Mutating a nanobody against a DUF2237 domain-containing protein

The target, a DUF2237 domain-containing protein: MSDDHDDRNVRGEPLSPCCSEPPTGYLRDGCCRHVEEDLGRHEVCAVVTQEFLEYSREQGNDLVTPRPELEFPGLHPGDRWCLCIGRWLEAKEEGVAPPVDLSATNEAVLETVEMETLEAYAAED

The starting nanobody binder, numbered sequentially along its chain: QLQLVESGGGLVQAGGSMRLSCAASRNIGLPFGGWHRQAPGKQRELVAKIFLDITSYADSVKGRFTISRDNTKNTVYLQMNSLKVEDTAVYYCAATDNDGLERYWGQGTQVTVSS

Co-folded model of the target and the binder:
Amino acid sequence: MSDDHDDRNVRGEPLSPCCSEPPTGYLRDGCCRHVEEDLGRHEVCAVVTQEFLEYSREQGNDLVTPRPELEFPGLHPGDRWCLCIGRWLEAKEEGVAPPVDLSATNEAVLETVEMETLEAYAAED
Amino acid sequence: QLQLVESGGGLVQAGGSMRLSCAASRNIGLPFGGWHRQAPGKQRELVAKIFLDITSYADSVKGRFTISRDNTKNTVYLQMNSLKVEDTAVYYCAATDNDGLERYWGQGTQVTVSS
Repeated sequence: MSDDHDDRNVRGEPLSPCCSEPPTGYLRDGCCRHVEEDLGRHEVCAVVTQEFLEYSREQGNDLVTPRPELEFPGLHPGDRWCLCIGRWLEAKEEGVAPPVDLSATNEAVLETVEMETLEAYAAED
Repeated sequence: QLQLVESGGGLVQAGGSMRLSCAASRNIGLPFGGWHRQAPGKQRELVAKIFLDITSYADSVKGRFTISRDNTKNTVYLQMNSLKVEDTAVYYCAATDNDGLERYWGQGTQVTVSS
């Protein structure tokens, strides 16, 4: 059972919404929650960039094309979106990781990514 | 459309080992793989999941089961060691698409552990 209203961000604070319109997150509730069934772990709230979107599409991760049957609107540069941890890390290895909203990024990410690394990519408020 | 095909199930003695495979019909980039199982009269439960090198396991299988992937074959594996009678179940492979919007399931493969 998901414990979604108790999620905390990487600073140990209550998890802030990532994007409510359109709603992001595995549950499409606007938050980058930790959900056990979520195989991709959509726990990193990122401010996607043109470079990231292009690179990720080349890796087989097309986040640009709308998929209305799945309630996925397609992303544009500047959109906030809960990304899979692995996709964010893949982009980081290639130097194109997008900025991260730490207040909206789930603390569970710290099992895999150092806080110092996330802070280096922190998006401006 | 993503299709998943499980293989490797069957009958095994308690204490034995078995390896399940799940082949995807297309390259899904970074394999998003999971194994679930459903014993008779029970709810389907997550057994293991993998994303990149990040793995997670149900407590009941930690130390005995290992999930892995081979991107060149679009395949996710579940290595099951030290099998117990309570591991008897239909095992389902799961995967998700690029953004994780859809979850795809295989048809399942029966694993039966006899004493």

All structures and binding effects described here are computed rather than measured.

1. Does predicted binding rise with leucine in place of the binder's Ile54? No, it stays about level, and the starting design is kept. This CDR2 side chain trades packing against target Thr112 for Glu111, apparently an even exchange.

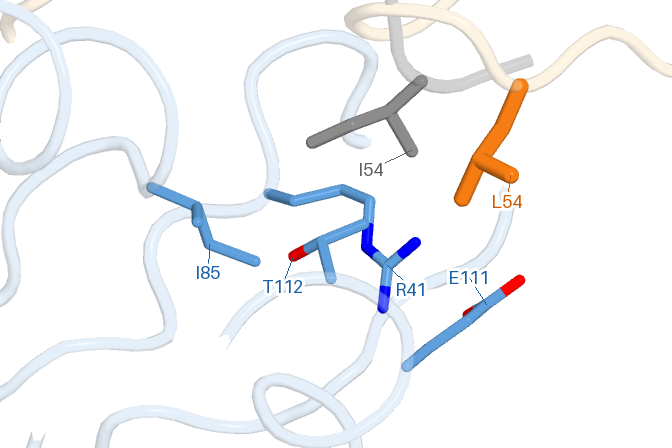
Leucine in place of Ile54 near target Glu111 and Thr112, with the old side chain gray, the new one orange and target residues blue. Throughout, dashed lines are the polar contacts of just the one model drawn; the text follows the consensus of the predictions, so the two can differ.

2. Is modelled binding impaired by glycine in place of Leu52 plus leucine in place of Ile54? Yes, it is impaired, and both are dropped. These CDR2 residues previously rested against target Gly86 and Thr112, but the variant cannot be placed reliably. Since Leu54 alone is neutral, glycine is the likelier cause, perhaps because it loosens the loop.

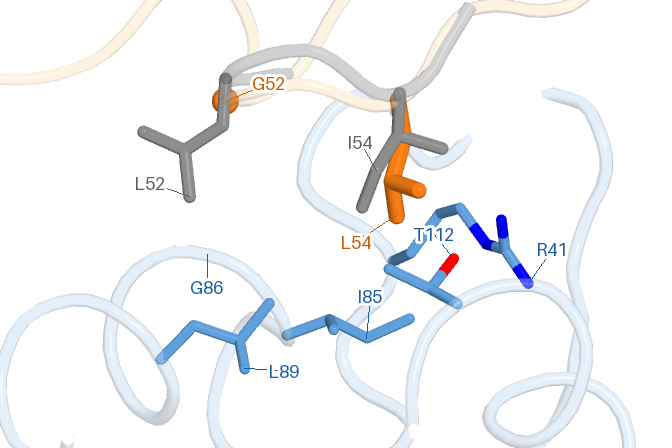
Glycine and leucine in place of Leu52 and Ile54, near target Gly86 and Thr112.

3. Is serine in place of Leu30 predicted to be harmful or helpful? Neither, apparently, so the starting design stays. Both CDR1 residues only graze target Arg87, and added packing elsewhere brings no clear benefit.

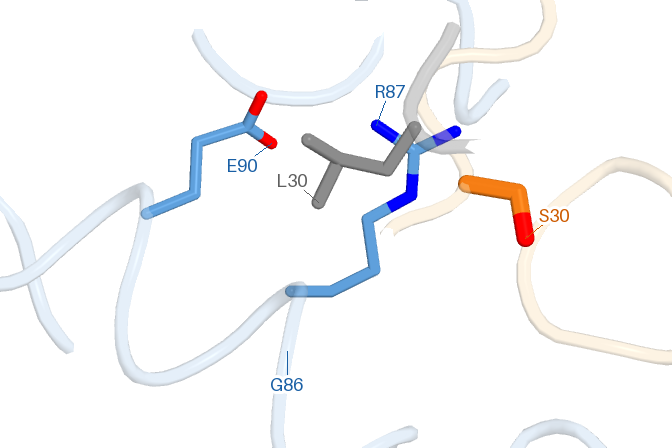
Serine in place of Leu30, near target Arg87.

4. With glutamate in place of Lys49, is the binder expected to hold on as well as before? No, far less well, so lysine stays. This CDR2 lysine hydrogen-bonds to the backbone of target Glu36 and lies against Leu39. The variant has no dependable pose, plausibly because the target's acidic Glu36 to Asp38 stretch repels the new negative charge.

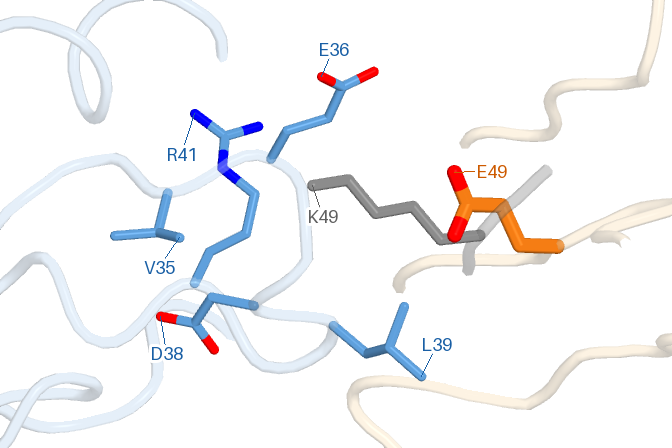
Glutamate in place of Lys49, near target Glu36, Asp38 and Leu39.

5. Is the predicted binder stronger or weaker with aspartate in place of Ser56, isoleucine in place of both Asp97 and Leu101, and glutamate in place of Asp99? Stronger, making this the best design so far. In CDR3, Glu99 keeps aspartate's contacts with target His42 and Leu63, adds hydrogen bonds to Asn61 and the Cys84 backbone, and packs against Trp81, Leu83 and Arg87. Ile97 gives up a salt bridge to target Arg67, Ile101 still meets target Leu70 and Phe72, and CDR2 position 56 makes no lasting contact. No single mutation can take the credit.

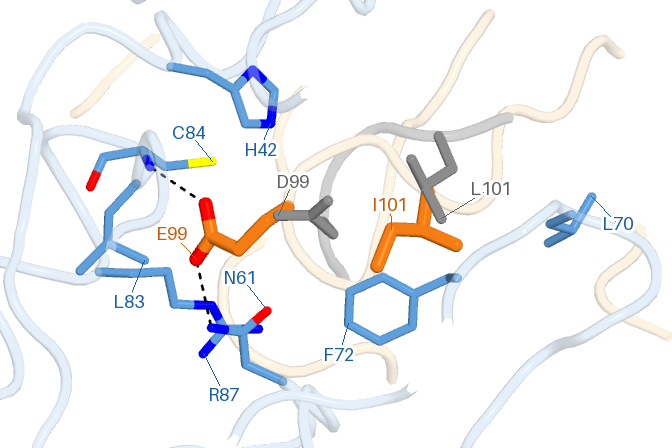
Glutamate and isoleucine in place of Asp99 and Leu101, near target His42, Asn61, Leu70 and Phe72.

6. Does computed binding rise with leucine in place of Gly33? Yes, it rises, and leucine is carried forward. This CDR1 position hardly reaches target Leu39 either way, so the effect may be indirect. Binder His36 now hydrogen-bonds to the backbone of target Glu37, and binder Phe32 meets target Arg87 as binder Ile28 and Leu30 lose contacts with it.

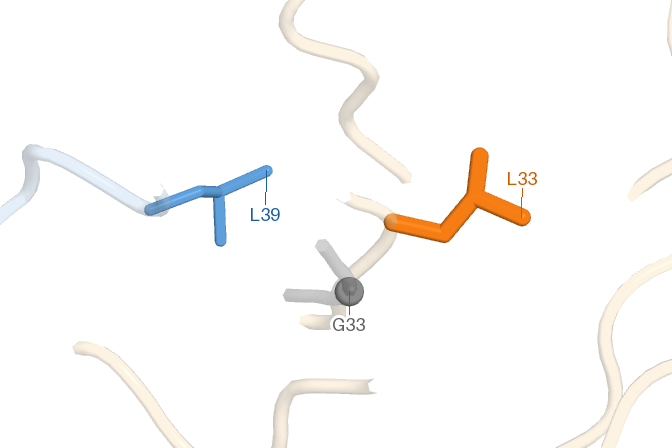
Leucine in place of Gly33, near target Leu39.

7. Is predicted binding impaired by serine in place of Leu30 on this background? Not at all; it is enhanced, and serine is kept. Where leucine only brushed target Arg87, Ser30 hydrogen-bonds to it through the backbone. The same mutation is neutral in round 3, so its value seems to depend on the intervening changes.

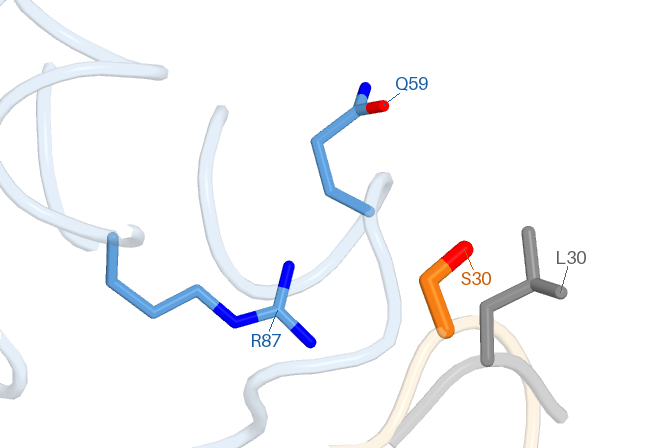
Serine in place of Leu30, near target Gln59 and Arg87.

8. Is it harmful or helpful to put glutamine in place of Phe32, valine in place of Leu33, histidine in place of Gly34 and tyrosine in place of Asn98? Very harmful, by prediction, and none is kept. Phe32 in CDR1 had covered target Leu39, Gly40, Cys84, Gly86 and Arg87, while Asn98 in CDR3 bonded to the backbone of target Asp62. Losing these contacts could matter, but no trustworthy pose emerges and the blame cannot be divided.

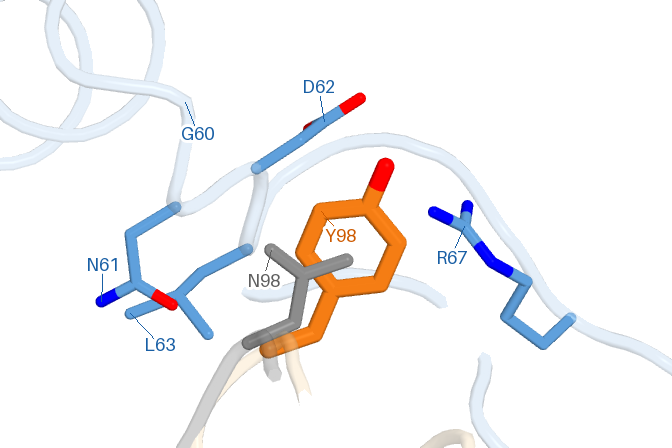
Tyrosine in place of Asn98, near target Asn61 and Asp62.

9. With threonine in place of Ile101, does the modelled binder hold on as well as before? No, far less well, so isoleucine stays. It sits against target Leu70 and Phe72, a hydrophobic patch that probably suits the smaller, polar threonine poorly. The variant's own placement is uncertain.

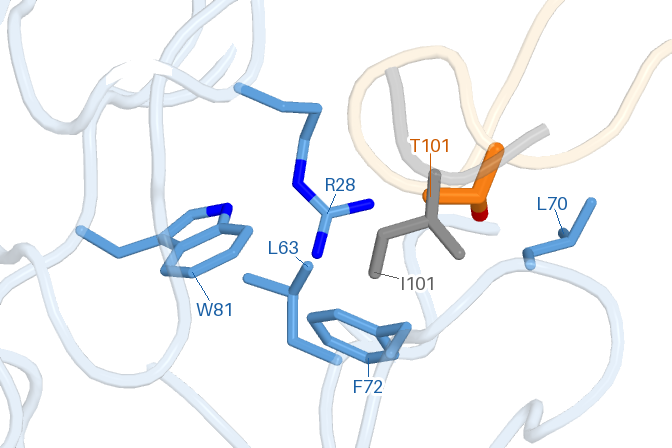
Threonine in place of Ile101, near target Leu70 and Phe72.

10. Do lysine in place of Leu52 and alanine in place of Thr96 make a stronger or a weaker predicted binder? A stronger one, and both are adopted. Leu52 had no stable partner by this stage, whereas lysine forms a salt bridge with Glu90 on a target helix. Position 96 in CDR3 only skims target Leu39 in either form. The charge pair is a plausible explanation, though it is not tested alone.

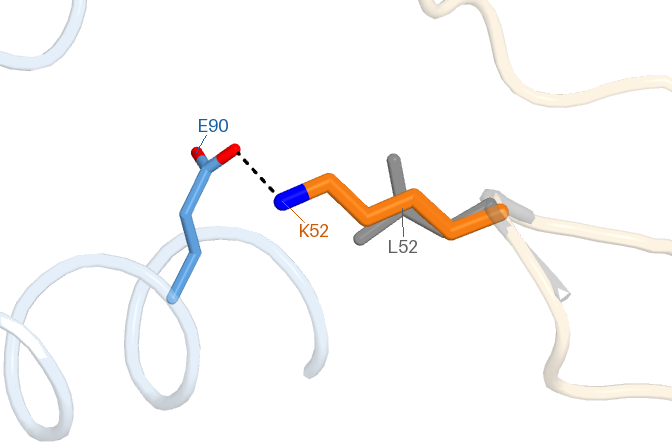
Lysine in place of Leu52, near target Glu90.

11. Does modelled binding rise with methionine in place of Phe32 and isoleucine in place of Ala94? No, it falls sharply, and both are discarded. Methionine retains target Leu39, Gly40 and Cys84 but loses Arg87. Ile94 in CDR3 now presses on target Leu39, while binder His36 loses that residue and Glu37. The missing ring, crowding around Leu39, or both could be responsible.

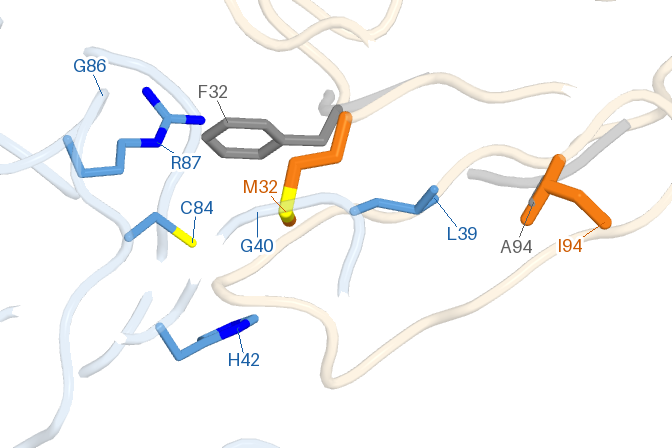
Methionine and isoleucine in place of Phe32 and Ala94, near target Leu39, Cys84 and Arg87.

12. Is computed binding now impaired by leucine in place of Ile54? No, it is preserved, and the best design so far stands. Isoleucine has no persistent contact here and leucine merely brushes target Gly86, so little seems at stake.

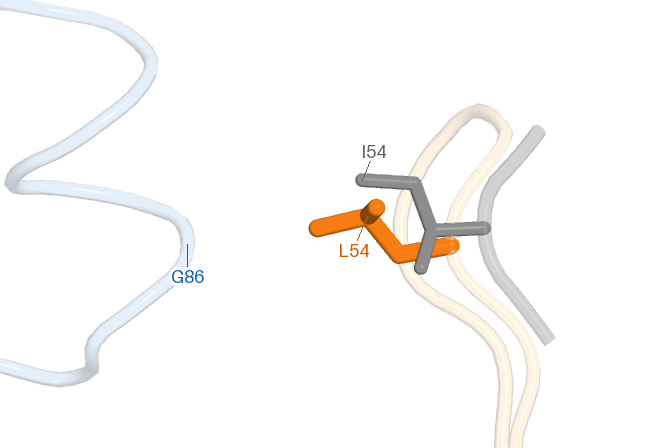
Leucine in place of Ile54, near target Gly86.

13. Is tyrosine in place of Leu33 predicted to be harmful or helpful? Harmful, apparently, so leucine remains. Neither makes much contact with target Leu39, but binder His36 loses its hold on target Glu37, suggesting that the larger ring disturbs its surroundings.

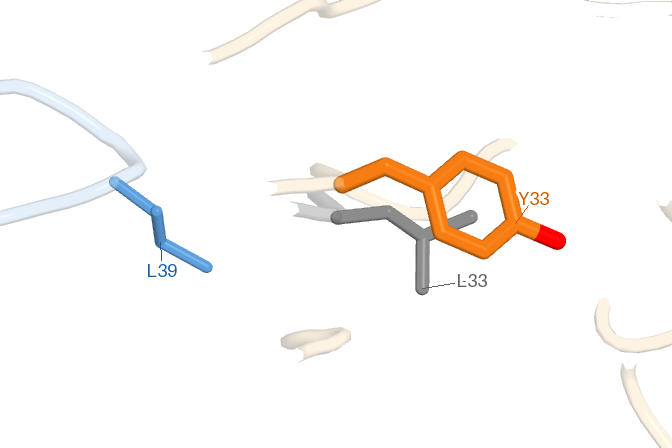
Tyrosine in place of Leu33, near target Leu39.

14. With tyrosine in place of Phe51, is the binder expected to hold on as well as before? No, far less well, and phenylalanine is retained. Both CDR2 rings lie against target Gly86 and Arg87, and tyrosine even adds hydrogen bonds to Arg87 and Glu90. The contacts do not explain this loss.

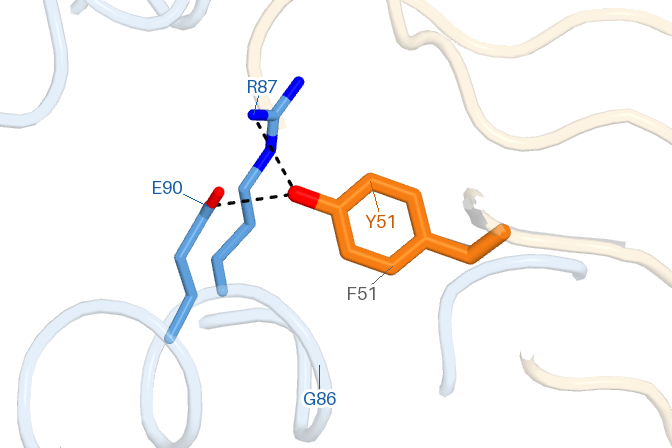
Tyrosine in place of Phe51, near target Gly86, Arg87 and Glu90.

15. Does leucine in place of both Ile54 and Ile101 give a stronger or a weaker predicted binder? Neither; it is about equivalent and is not adopted. Position 54 remains peripheral, and Leu101 covers target Leu70 and Phe72 as isoleucine does, suggesting that either isomer suits this patch.

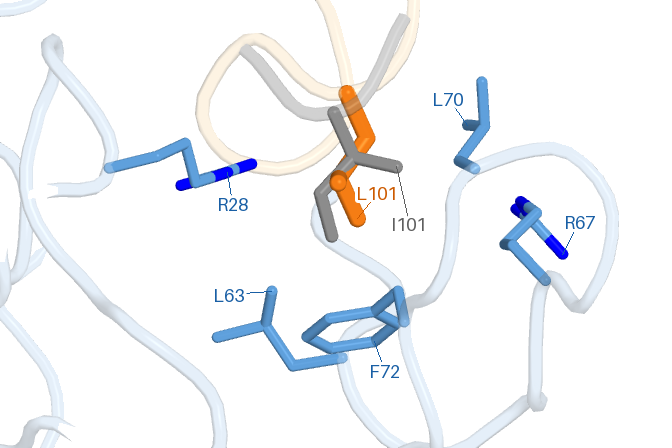
Leucine in place of Ile101, near target Leu70 and Phe72.

16. Does predicted binding rise with phenylalanine in place of Leu33, threonine in place of Asn98, tyrosine in place of Gly100 and methionine in place of Arg103? No, it falls steeply, and all are dropped. CDR3 positions 98 and 103 lose their hydrogen bonds to the backbones of target Asp62 and Tyr26. Tyr100 reaches target Arg67, Leu70 and Phe72, perhaps displacing binder Ile101, which loses Leu70. The individual effects cannot be separated.

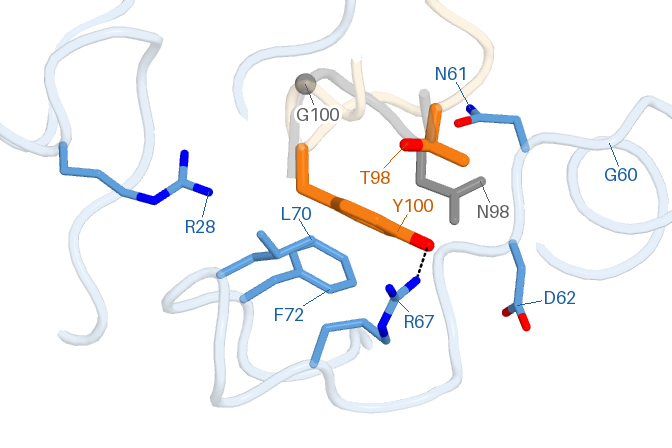
Threonine and tyrosine in place of Asn98 and Gly100, near target Asp62, Arg67 and Leu70.

17. Is modelled binding impaired by arginine in place of Glu99? Yes, it is impaired, so glutamate stays. Arginine keeps contact with target His42 and Leu63 and reaches Phe72, but loses the hydrogen bonds to Asn61 and Cys84, and the binder shifts. A long, positive side chain appears ill suited to this site.

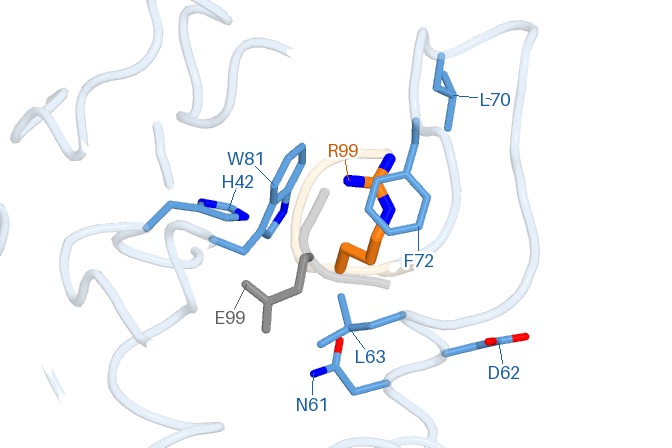
Arginine in place of Glu99, near target His42, Leu63 and Phe72.

18. Is it harmful or helpful to put valine in place of Leu33, serine in place of Lys49, leucine in place of Phe51 and asparagine in place of Glu99? Neither, by prediction, and none is carried forward. Asn99 bonds to the backbones of target Cys82 and Cys84, and Leu51 preserves packing against target Gly86 and Arg87. Ser49, like Val33, only grazes target Leu39, but it removes a positive charge near target Arg41. Gains and losses may cancel.

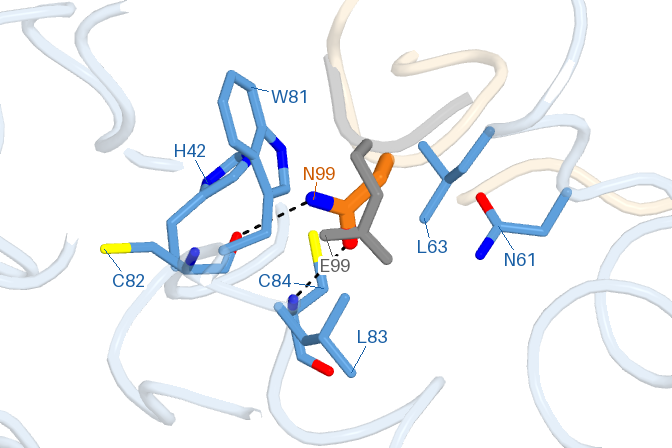
Asparagine in place of Glu99, near target Cys82 and Cys84.

19. With aspartate in place of Glu99, is the binder expected to hold on as well as before? Yes, and even better, so this return to the starting residue is kept. Aspartate retains hydrogen bonds involving the backbone with target His42, Asn61 and Cys84, and trades a side-chain bond to Asn61 for one to Trp81. The shorter acid seems to fit better, which cautions against crediting glutamate for round 5.

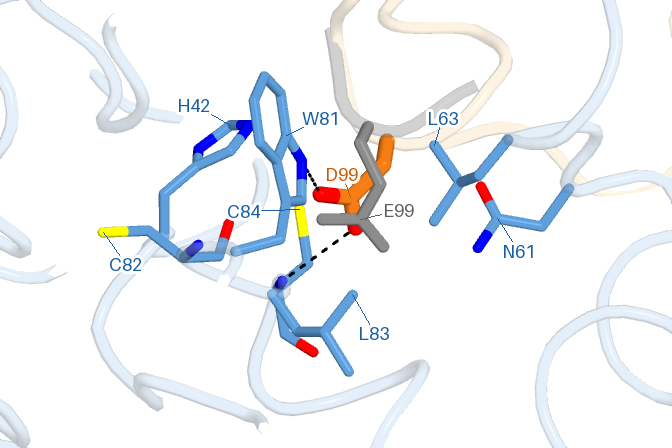
Aspartate in place of Glu99, near target His42, Trp81 and Cys84.

Round 19 gives the best design overall, predicted to bind far better than the start: QLQLVESGGGLVQAGGSMRLSCAASRNIGSPFLGWHRQAPGKQRELVAKIFKDITDYADSVKGRFTISRDNTKNTVYLQMNSLKVEDTAVYYCAAAINDGIERYWGQGTQVTVSS

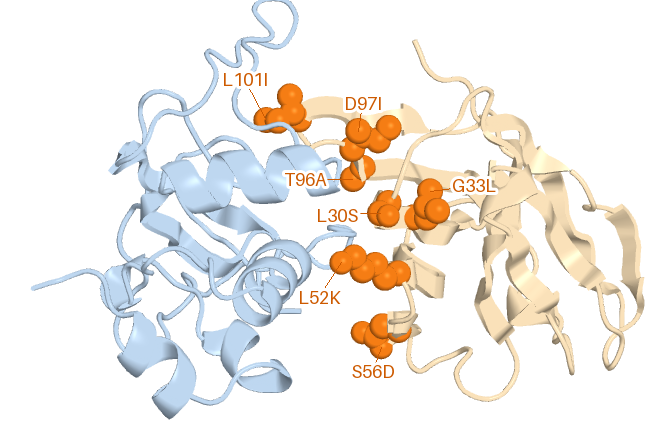
The final complex, with the target pale blue, the binder pale orange and side chains that differ from the start as orange spheres.

Against this target, the predictions favor a CDR3 with a short acid at 99, bonding to target Trp81 and the Cys84 backbone, and isoleucine or leucine at 101, against target Leu70 and Phe72. Binder Asn98, Glu102 and Arg103 add polar links to target Asp62, Arg67 and Tyr26, respectively. Around the target's Gly86 to Glu90 helix, they favor binder serine at 30, phenylalanine at 32, a nonpolar side chain at 51 and probably lysine at 52. Leucine at 33 seems to help binder His36 reach target Glu37, while position 54 accepts leucine or isoleucine.

The predictions argue against glutamate at binder position 49, tyrosine at 33 or 51, arginine at 99, threonine at 101 and probably glycine at 52. Both variants that replace Phe32 also fare badly, though neither changes it alone.